# Nanobody mutations against a Calditrichota Hpt domain

A glutamate flanked by leucines was the landmark of this helical site, and in the starting model a serine, a tyrosine and an arginine of the nanobody converged on it. The target was an Hpt domain-containing protein from a Calditrichota bacterium. All structures and binding outcomes here were computed predictions, with no measured affinities behind them.

Target sequence: MGEVLNREELMARVDNDLELLGELIELYREDAPELLEQVRKAIEEHHGPNLKHYAHTLKGAVGNFCAQRAYELAYKLEKAGAENDFSTAAQDYQALVEELQRVEQALDGLASECAAGSSV

Starting nanobody: QVQLVESGGGLVQAGGSLRLSCAASGSIFSMKSMGWYRQAPGKQREVVATSTRKGSAKYADSVKGRFTISRDNDKNTVDLQMNNLKPEDTADYYCRALILYSDDGYQAYWGQGTQVTVSS

In silico complex, binder last:
């Protein structure tokens, strides 16, 4: 229903600096796989503190890109970790994986715009 | 919290070399990218070189082959070796760190800058 990324808010957050945006995208791509794997492991092990920690960090990372649905899913997993309530964690993790795939596709589009010099 | 201190700037003749150094204080585990930017009089600030914690380095086209970024995670420093300097390299040079905080996502921290002047 809404955008995968709120593009207007994102561009305002980076002050329309396409070089910074491109750098953040690359940094996110380095960080996200490990963060997501740590979330998966915490759920498998029923490790509340780790689930809280890694989901919180992933929430912050996707929040930089104004990815509201990914943010909300990461937040739900963070709360699950804080409460030691894993009853929906596997389902929420799968939904997060799917949403992060959509985030990656949206970031690919933005990265291509930065490389092509066709901003605006 | 995070403080970045640049050094190594100065006046140099064209064809010469300088080595800039940036020492960072604060949490080294959170410093996901460090790099150098520059701003010449009357121009917008531009990226010169960046290095991720995993060692991925990127350079502006105008400095490739002449500048080398290196990062020492033990000393928490990032250096820029600038060779074959040209008058168009004259600028204020800024160190910048990108830090991933669990609470706040990616945040940028800047040094105060060091002046490089390349005379013909």
């Amino acid at each position: 229903m809404g955008e995968v990324l709120n593009r207007e808010e994102l561009m305002a957050r980076v002050d329309n600096d396409l070089e910074l945006l491109g750098e953040l995208i690359e940094l996110y791509r380095e960080d996200a796989p490990e963060l997501l794997e740590q979330v998966r492991k915490a759920i498998e092990e029923h490790h509340g503190p780790n689930l809280k920690h890694y989901a919180h960090t992933l929430k912050g990372a996707v929040g930089n890109f104004c990815a509201q649905r990914a943010y909300e899913l990461a937040y739900k997993l963070e709360k699950a970790g804080a409460e030691n309530d894993f009853s929906t964690a596997a389902q929420d993790y799968q939904a997060l994986v799917e949403e992060l795939q959509r985030v990656e596709q949206a970031l690919d589009g933005l990265a291509s715009e930065c490389a092509a010099g066709s901003s605006v | 919290q995070v403080q970045l201190v640049e050094s190594g700037g100065g006046l140099v003749q064209a064809g010469g070399s300088l080595r800039l150094s940036c020492a960072a204080s604060g949490s080294i585990f959170s410093m996901k990218s460090m790099g150098w930017y520059r701003q010449a009089p009357g121009k917008q600030r531009e990226v010169v070189a960046t290095s991720t914690r995993k060692g991925s380095a990127k350079y502006a086209d105008s400095v490739k082959g002449r500048f080398t970024i290196s990062r020492d995670n033990d000393k928490n420093t990032v250096d820029l070796q600038m060779n074959n300097l040209k008058p168009e390299d004259t600028a204020d040079y800024y160190c910048r760190a990108l830090i991933l905080y669990s609470d706040d996502g990616y945040q940028a921290y800047w040094g105060q800058g060091t002046q490089v002047t390349v005379s013909s």

Numbering runs sequentially along each chain, without an antibody numbering scheme. The glutamate was the target's Glu23, with Leu20, Leu24 and Leu27 beside it and Glu26, Glu30 and Asp31 further along. Target His56, Ala61 and Asn64 faced the nanobody's CDR3 loop. Each mutant was built on and compared with the reference, meaning the best design so far, initially the starting nanobody.

## L98T

The grip of the L98T mutant on the target was predicted to loosen. In CDR3, Leu98 had rested against target Leu20, Glu23 and Leu27. Threonine is shorter and more polar, so it probably covered that largely nonpolar patch less well. The mutant could not be placed reliably, which left its contacts unknown.

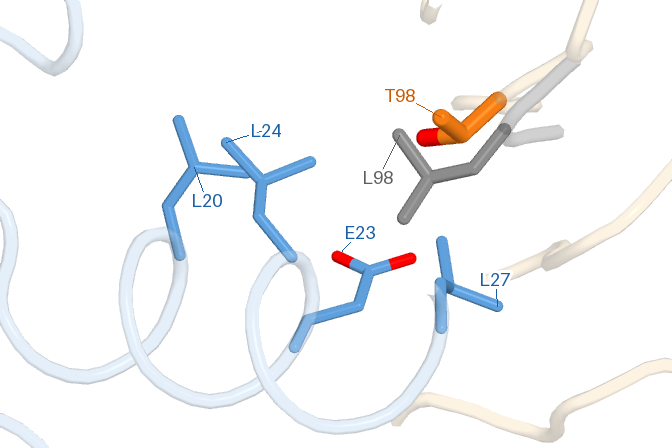
L98T beside target Leu20, Glu23, Leu24 and Leu27, with the old side chain gray, the new one orange and target residues blue. Here and below, any dashes link polar atoms that lie close in one sampled model; the text follows the consensus of the predictions, so the two can differ.

## S33Y/R96S/Y106F

S33Y/R96S/Y106F was predicted to be a worse binder. Ser33 in CDR1 had hydrogen-bonded to target Glu23, and Arg96 in CDR3 had formed a salt bridge with it. Tyr106, also in CDR3, had donated a hydrogen bond to target Asp31, for which phenylalanine lacks the hydroxyl. No dependable pose emerged, and the effects of the three mutations could not be separated.

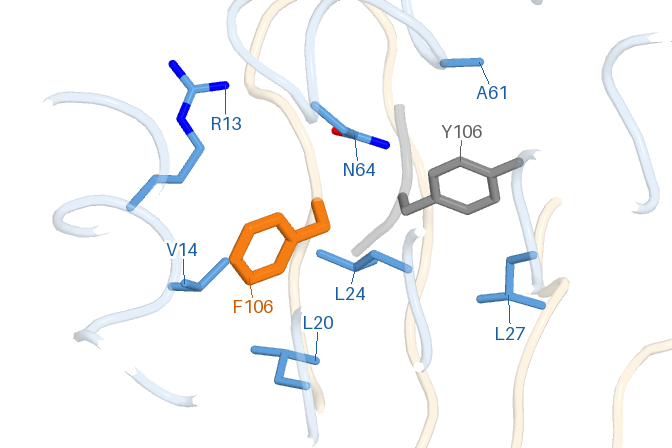
Y106F with nearby target residues, including Leu24, Leu27, Ala61 and Asn64.

## Y106G

For the Y106G mutant, the predicted affinity declined. Besides its bond to Asp31, Tyr106 had lain against target Leu24, Leu27 and Asn64, with its backbone bonded to Asn64. Glycine removed both ring and hydroxyl and would make the loop more flexible. The pose became uncertain, suggesting that the tyrosine had anchored CDR3.

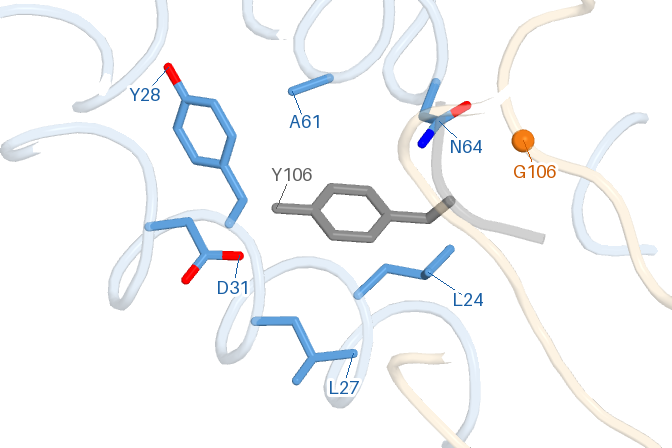
Y106G among target Leu24, Leu27, Tyr28, Asp31, Ala61 and Asn64.

## K58Y/R96M/D103Q

The K58Y/R96M/D103Q mutant's modelled engagement with the target faded. Lys58 in CDR2 had only grazed target Glu26, while Asp103 in CDR3 had hydrogen-bonded to target His56. Methionine at 96 could not replace the salt bridge to Glu23. Losing two positive charges opposite an acidic helix was a plausible cost, though no trustworthy pose was available to check it.

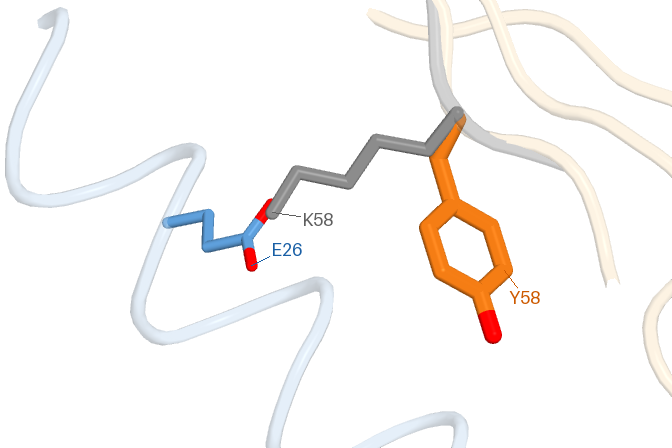
K58Y near target Glu26, with the mutant superposed on the reference pose.

## L98K

For L98K, the model expected binding to fall, and it found no convincing placement. Lysine might in principle have paired with target Glu23, but Leu98 had also touched target Leu20 and Leu27. As with threonine, a polar group seemed a poor match for those leucines.

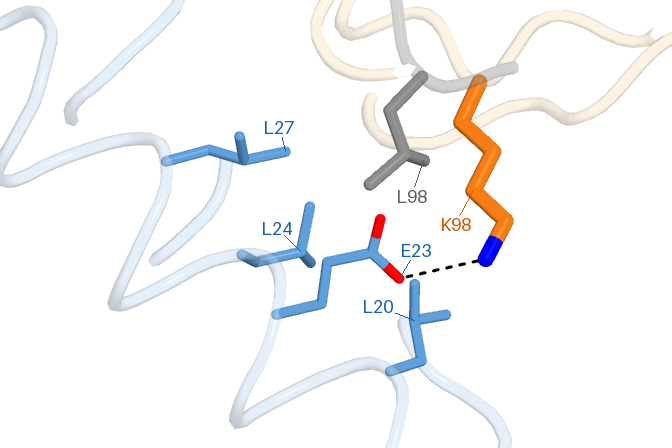
L98K facing target Leu20, Glu23, Leu24 and Leu27.

## R96S/L100N/S102I

The R96S/L100N/S102I mutant was computed to have a looser grip. Within CDR3, Leu100 had leaned on target Ala61 and Ser102 on target His56. The mutations made the first position polar and the second bulkier, and also removed the arginine that paired with Glu23. With the pose unresolved, any of them could have been responsible.

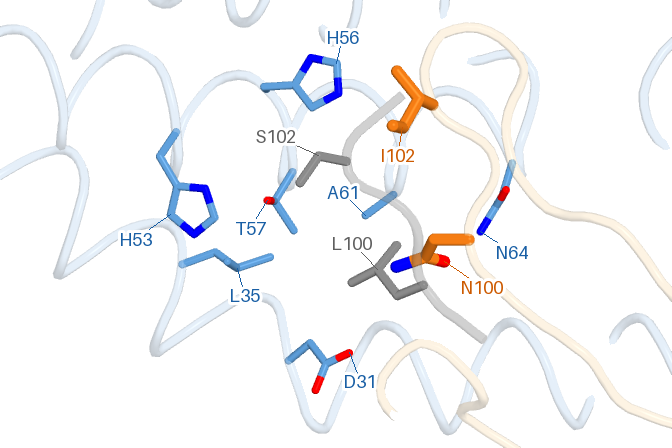
L100N and S102I near target residues including His56, Thr57, Ala61 and Asn64.

## R96L/G105Q/Y106S

The prediction marked R96L/G105Q/Y106S as a worse binder. It gave up both the Arg96 salt bridge and the Tyr106 ring, and added a side chain where Gly105 had skimmed target Gly60 and Asn64. No reliable pose was found. The result agreed with Y106G but said little about glutamine at 105.

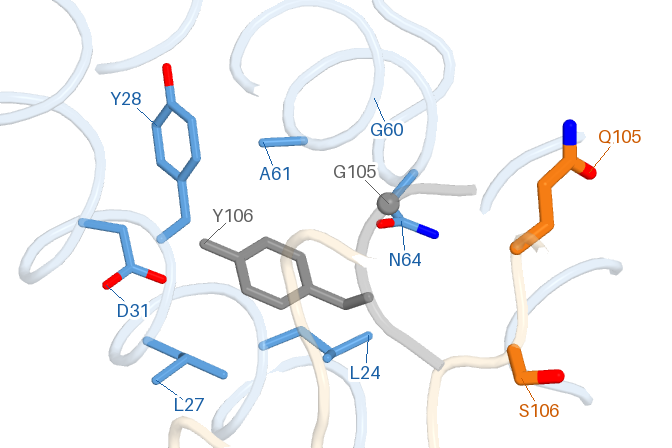
Y106S and G105Q near target Leu24, Leu27, Asp31, Gly60 and Asn64, with the mutant overlaid on the reference pose.

## R96W

For the R96W mutant, the computed affinity declined. This mutation tested position 96 alone, replacing the charged partner of target Glu23 with a large neutral ring, and left the pose in doubt. Tryptophan might have crowded the site, but lost charge was the feature it shared with the serine, methionine and leucine substitutions.

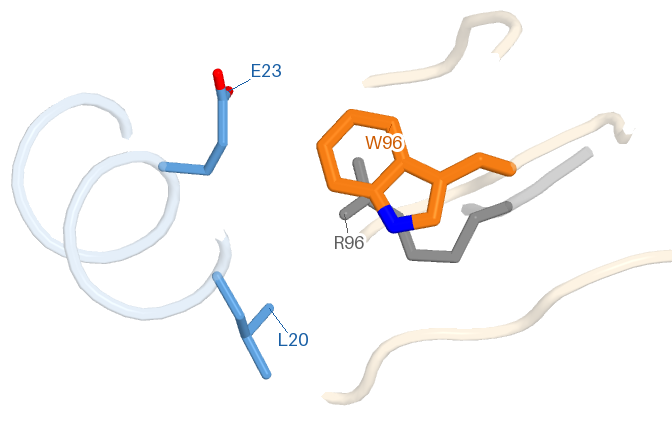
R96W next to target Leu20 and Glu23.

## S33D/D104R/G105I

Engagement by the S33D/D104R/G105I mutant was predicted to weaken. Aspartate at 33 put a negative charge where serine had bonded to target Glu23, so repulsion was a possible cause. In CDR3, Asp104 had made no lasting contact, and isoleucine added bulk at 105 near target Gly60 and Asn64. The model settled on no pose that could distinguish these effects.

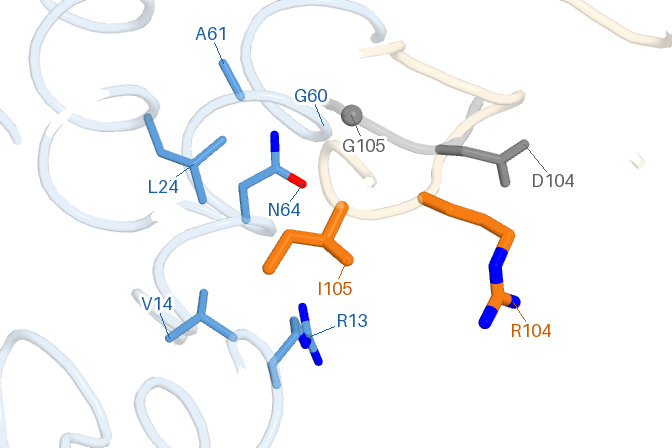
D104R and G105I with surrounding target residues, including Arg13, Val14, Gly60 and Asn64.

## S33Y

For S33Y alone, the model expected binding to fall. Ser33 had fitted against target Leu27 while bonding to Glu23. Tyrosine also carries a hydroxyl, but holds it much farther from the backbone. The position probably needed a small hydrogen-bond donor, although the mutant's geometry remained uncertain.

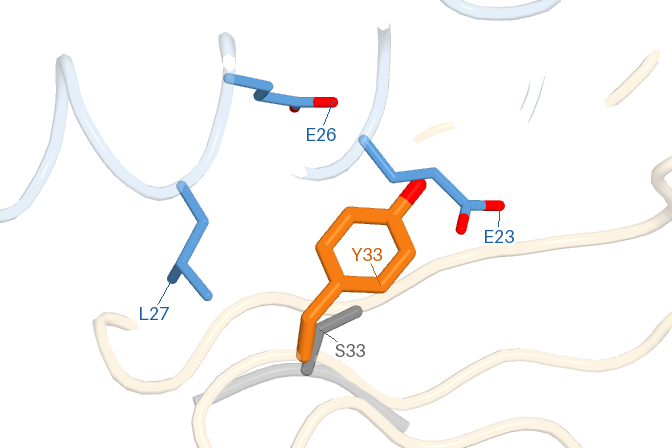
S33Y beside target Glu23, Glu26 and Leu27.

## K32N

The grip of the K32N mutant was predicted to tighten, and it became the reference. Lys32 in CDR1 had lain against target Leu27 and Asp31 without a salt bridge, whereas asparagine touched only Leu27. The pose shifted, bringing the binder's Thr52 onto Leu27 and moving Leu98 off it. The backbone of binder Leu100 now bonded to target Asn64, and binder Tyr101 to Asp31. The shorter side chain may have let the loops settle differently.

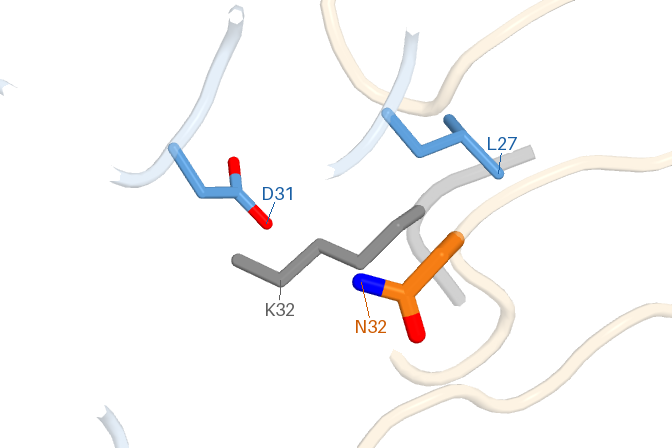
K32N alongside target Leu27 and Asp31.

## L98E

L98E was predicted to be a much worse binder and had no credible pose. In the new reference, Leu98 sat against target Leu20 and Glu23. Glutamate would both remove nonpolar contact and bring like charges together, which may explain the size of the loss.

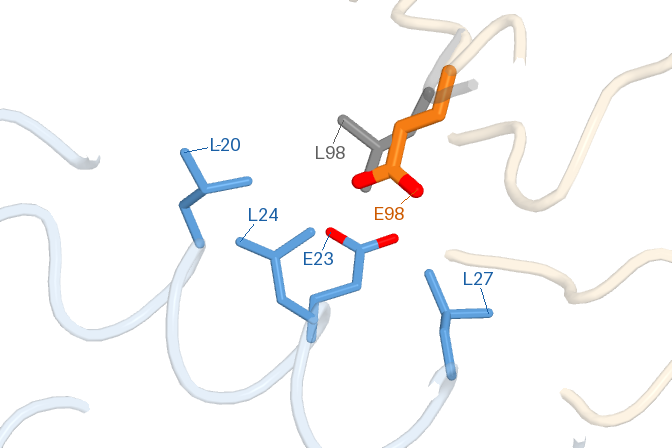
L98E near target Leu20, Glu23, Leu24 and Leu27, with the mutant superposed on the reference pose.

## S56R/S102P/A108V

For the S56R/S102P/A108V mutant, the predicted affinity improved, and all three mutations were carried forward. Ser56 in CDR2 had only brushed target Glu30, and arginine formed a salt bridge with it. Ser102 had by then no stable contact, whereas proline rested on target His56 and made a backbone hydrogen bond with the backbone of Gly60. Neither alanine nor valine at CDR3 position 108 held a contact.

Elsewhere, binder Met31 reached target Asp31 and Ala61, while the bonds that Leu100 and Tyr101 had gained with K32N disappeared. Charge pairing and a stiffer CDR3 were both plausible benefits, but neither was tested separately.

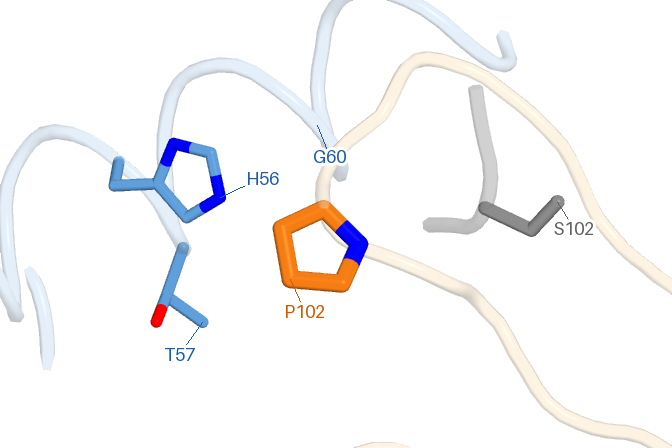
S102P by target His56, Thr57 and Gly60, with the earlier binder overlaid on the mutant's pose.

## I28S/T52S/L98I

The I28S/T52S/L98I mutant's modelled engagement intensified, making it the reference. CDR1 position 28 had no persistent contact before or after. In CDR2, Ser52 kept the threonine's hydrogen bond to target Glu30 but lost its packing against Leu27 and Glu30. Leu98 had been touching target Leu20, Glu23 and Leu24, while isoleucine, equally nonpolar but branched nearer the backbone, met Leu24 and Leu27.

The pose moved again. Binder Asn32 engaged target Leu27 and Asp31, and framework Tyr37 bonded to target Glu19. Binder Met31 lost its contacts, and Lys54 lost a salt bridge to Asp31. The gain could not be assigned to any one mutation.

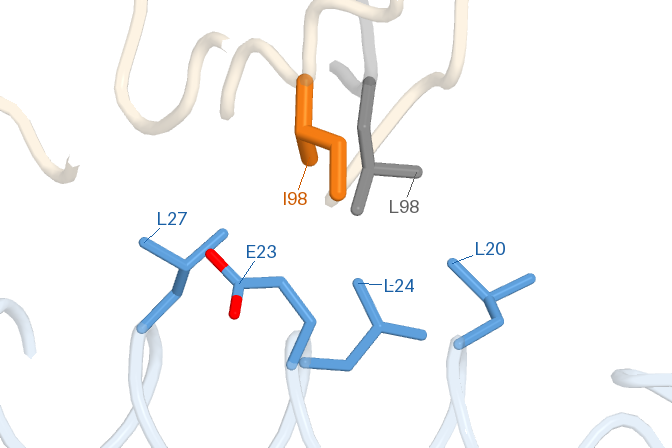
L98I with target Leu20, Glu23, Leu24 and Leu27.

## I98L/L100Y/Y106H

For I98L/L100Y/Y106H, the model expected binding to fall sharply. Tyr106 had nestled among target Leu24, Leu27, Tyr28, Ala61 and Asn64, bonding to Asp31 and the backbones of Leu27 and Tyr28. In a shifted pose, histidine lay toward target Arg13, Val14, Leu20 and Leu24 and, of those partners, bonded only to Asn64. Tyr100 left the leucine's place by target Asp31, Thr57 and Ala61 for Leu24, Leu27 and Asn64.

Leu98 spread onto target Leu20 and Glu23, and binder Arg96 regained Glu23, but Asn32 lost Leu27 and Tyr37 lost Glu19. The new ring at 100 apparently did not make up for the tyrosine lost at 106, though the mutations were not separated.

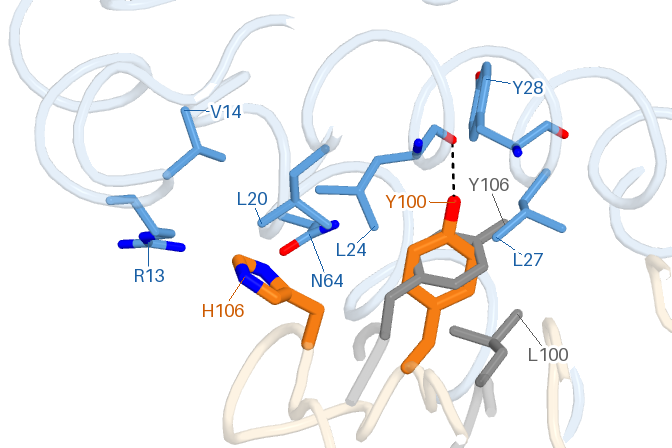
Y106H and L100Y among target residues including Arg13, Val14, Leu24, Leu27 and Asn64.

## R56E

The grip of the R56E mutant was predicted to loosen greatly. In the reference, Arg56 formed salt bridges with target Glu23, Glu26 and Glu30. Glutamate kept no stable contact, and binder Asn32 and Tyr37 also came away from target Leu27 and Glu19, respectively. Repulsion from the acidic helix was the likely cause, on top of the lost salt bridges.

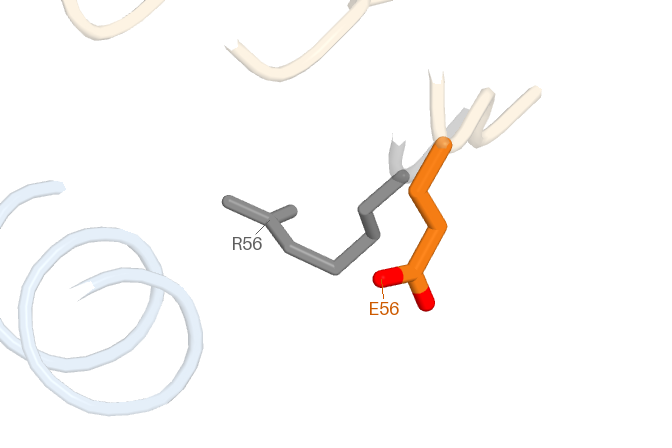
R56E, with the earlier binder overlaid on the mutant's pose and no target residue near enough to be drawn.

## The resulting design

The best design carried I28S/K32N/T52S/S56R/L98I/S102P/A108V. It was predicted to bind far better than the starting nanobody, with a confidently modelled interface.

Final nanobody: QVQLVESGGGLVQAGGSLRLSCAASGSSFSMNSMGWYRQAPGKQREVVATSSRKGRAKYADSVKGRFTISRDNDKNTVDLQMNNLKPEDTADYYCRAIILYPDDGYQVYWGQGTQVTVSS

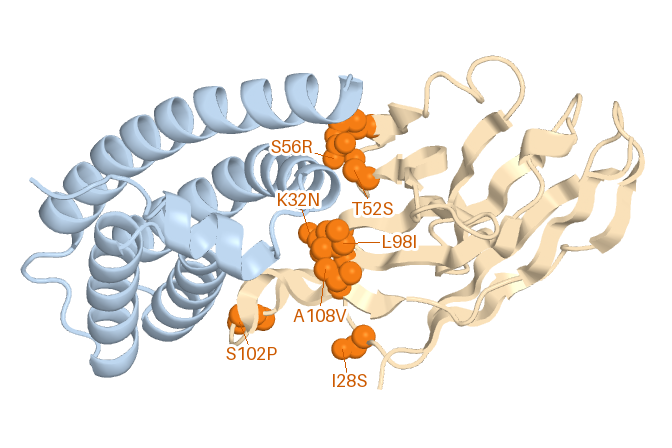
The whole final complex, with the target pale blue, the binder pale orange and the side chains that differ from the start shown as orange spheres.

## What the predictions favored

The predictions favored positive charge along the target's acidic helix. In the final model, binder Arg56 paired with Glu23, Glu26 and Glu30, Arg96 with Glu19, Lys58 with Glu26, Arg53 with Asp31 and Lys54 with Glu34. Single mutations supported the two arginines at 56 and 96. Compact polar residues fitted between them, with binder Asn32, Ser33 and Ser52 bonding to target Asp31, Glu23 and Glu30, respectively.

The target's leucines favored a branched nonpolar side chain at binder position 98 and a tyrosine at 106, whose ring covered Leu24 and Leu27 while its hydroxyl reached polar partners. Binder Leu100, Pro102 and Asp103 lined the region around target His56, Thr57 and Ala61, and Val108 ended up against target Leu20, though none was tested alone.

The changes to avoid, by these predictions, were an acidic residue at 56, a polar or charged one at 98, bulk at 33, and the loss of Arg96 or Tyr106.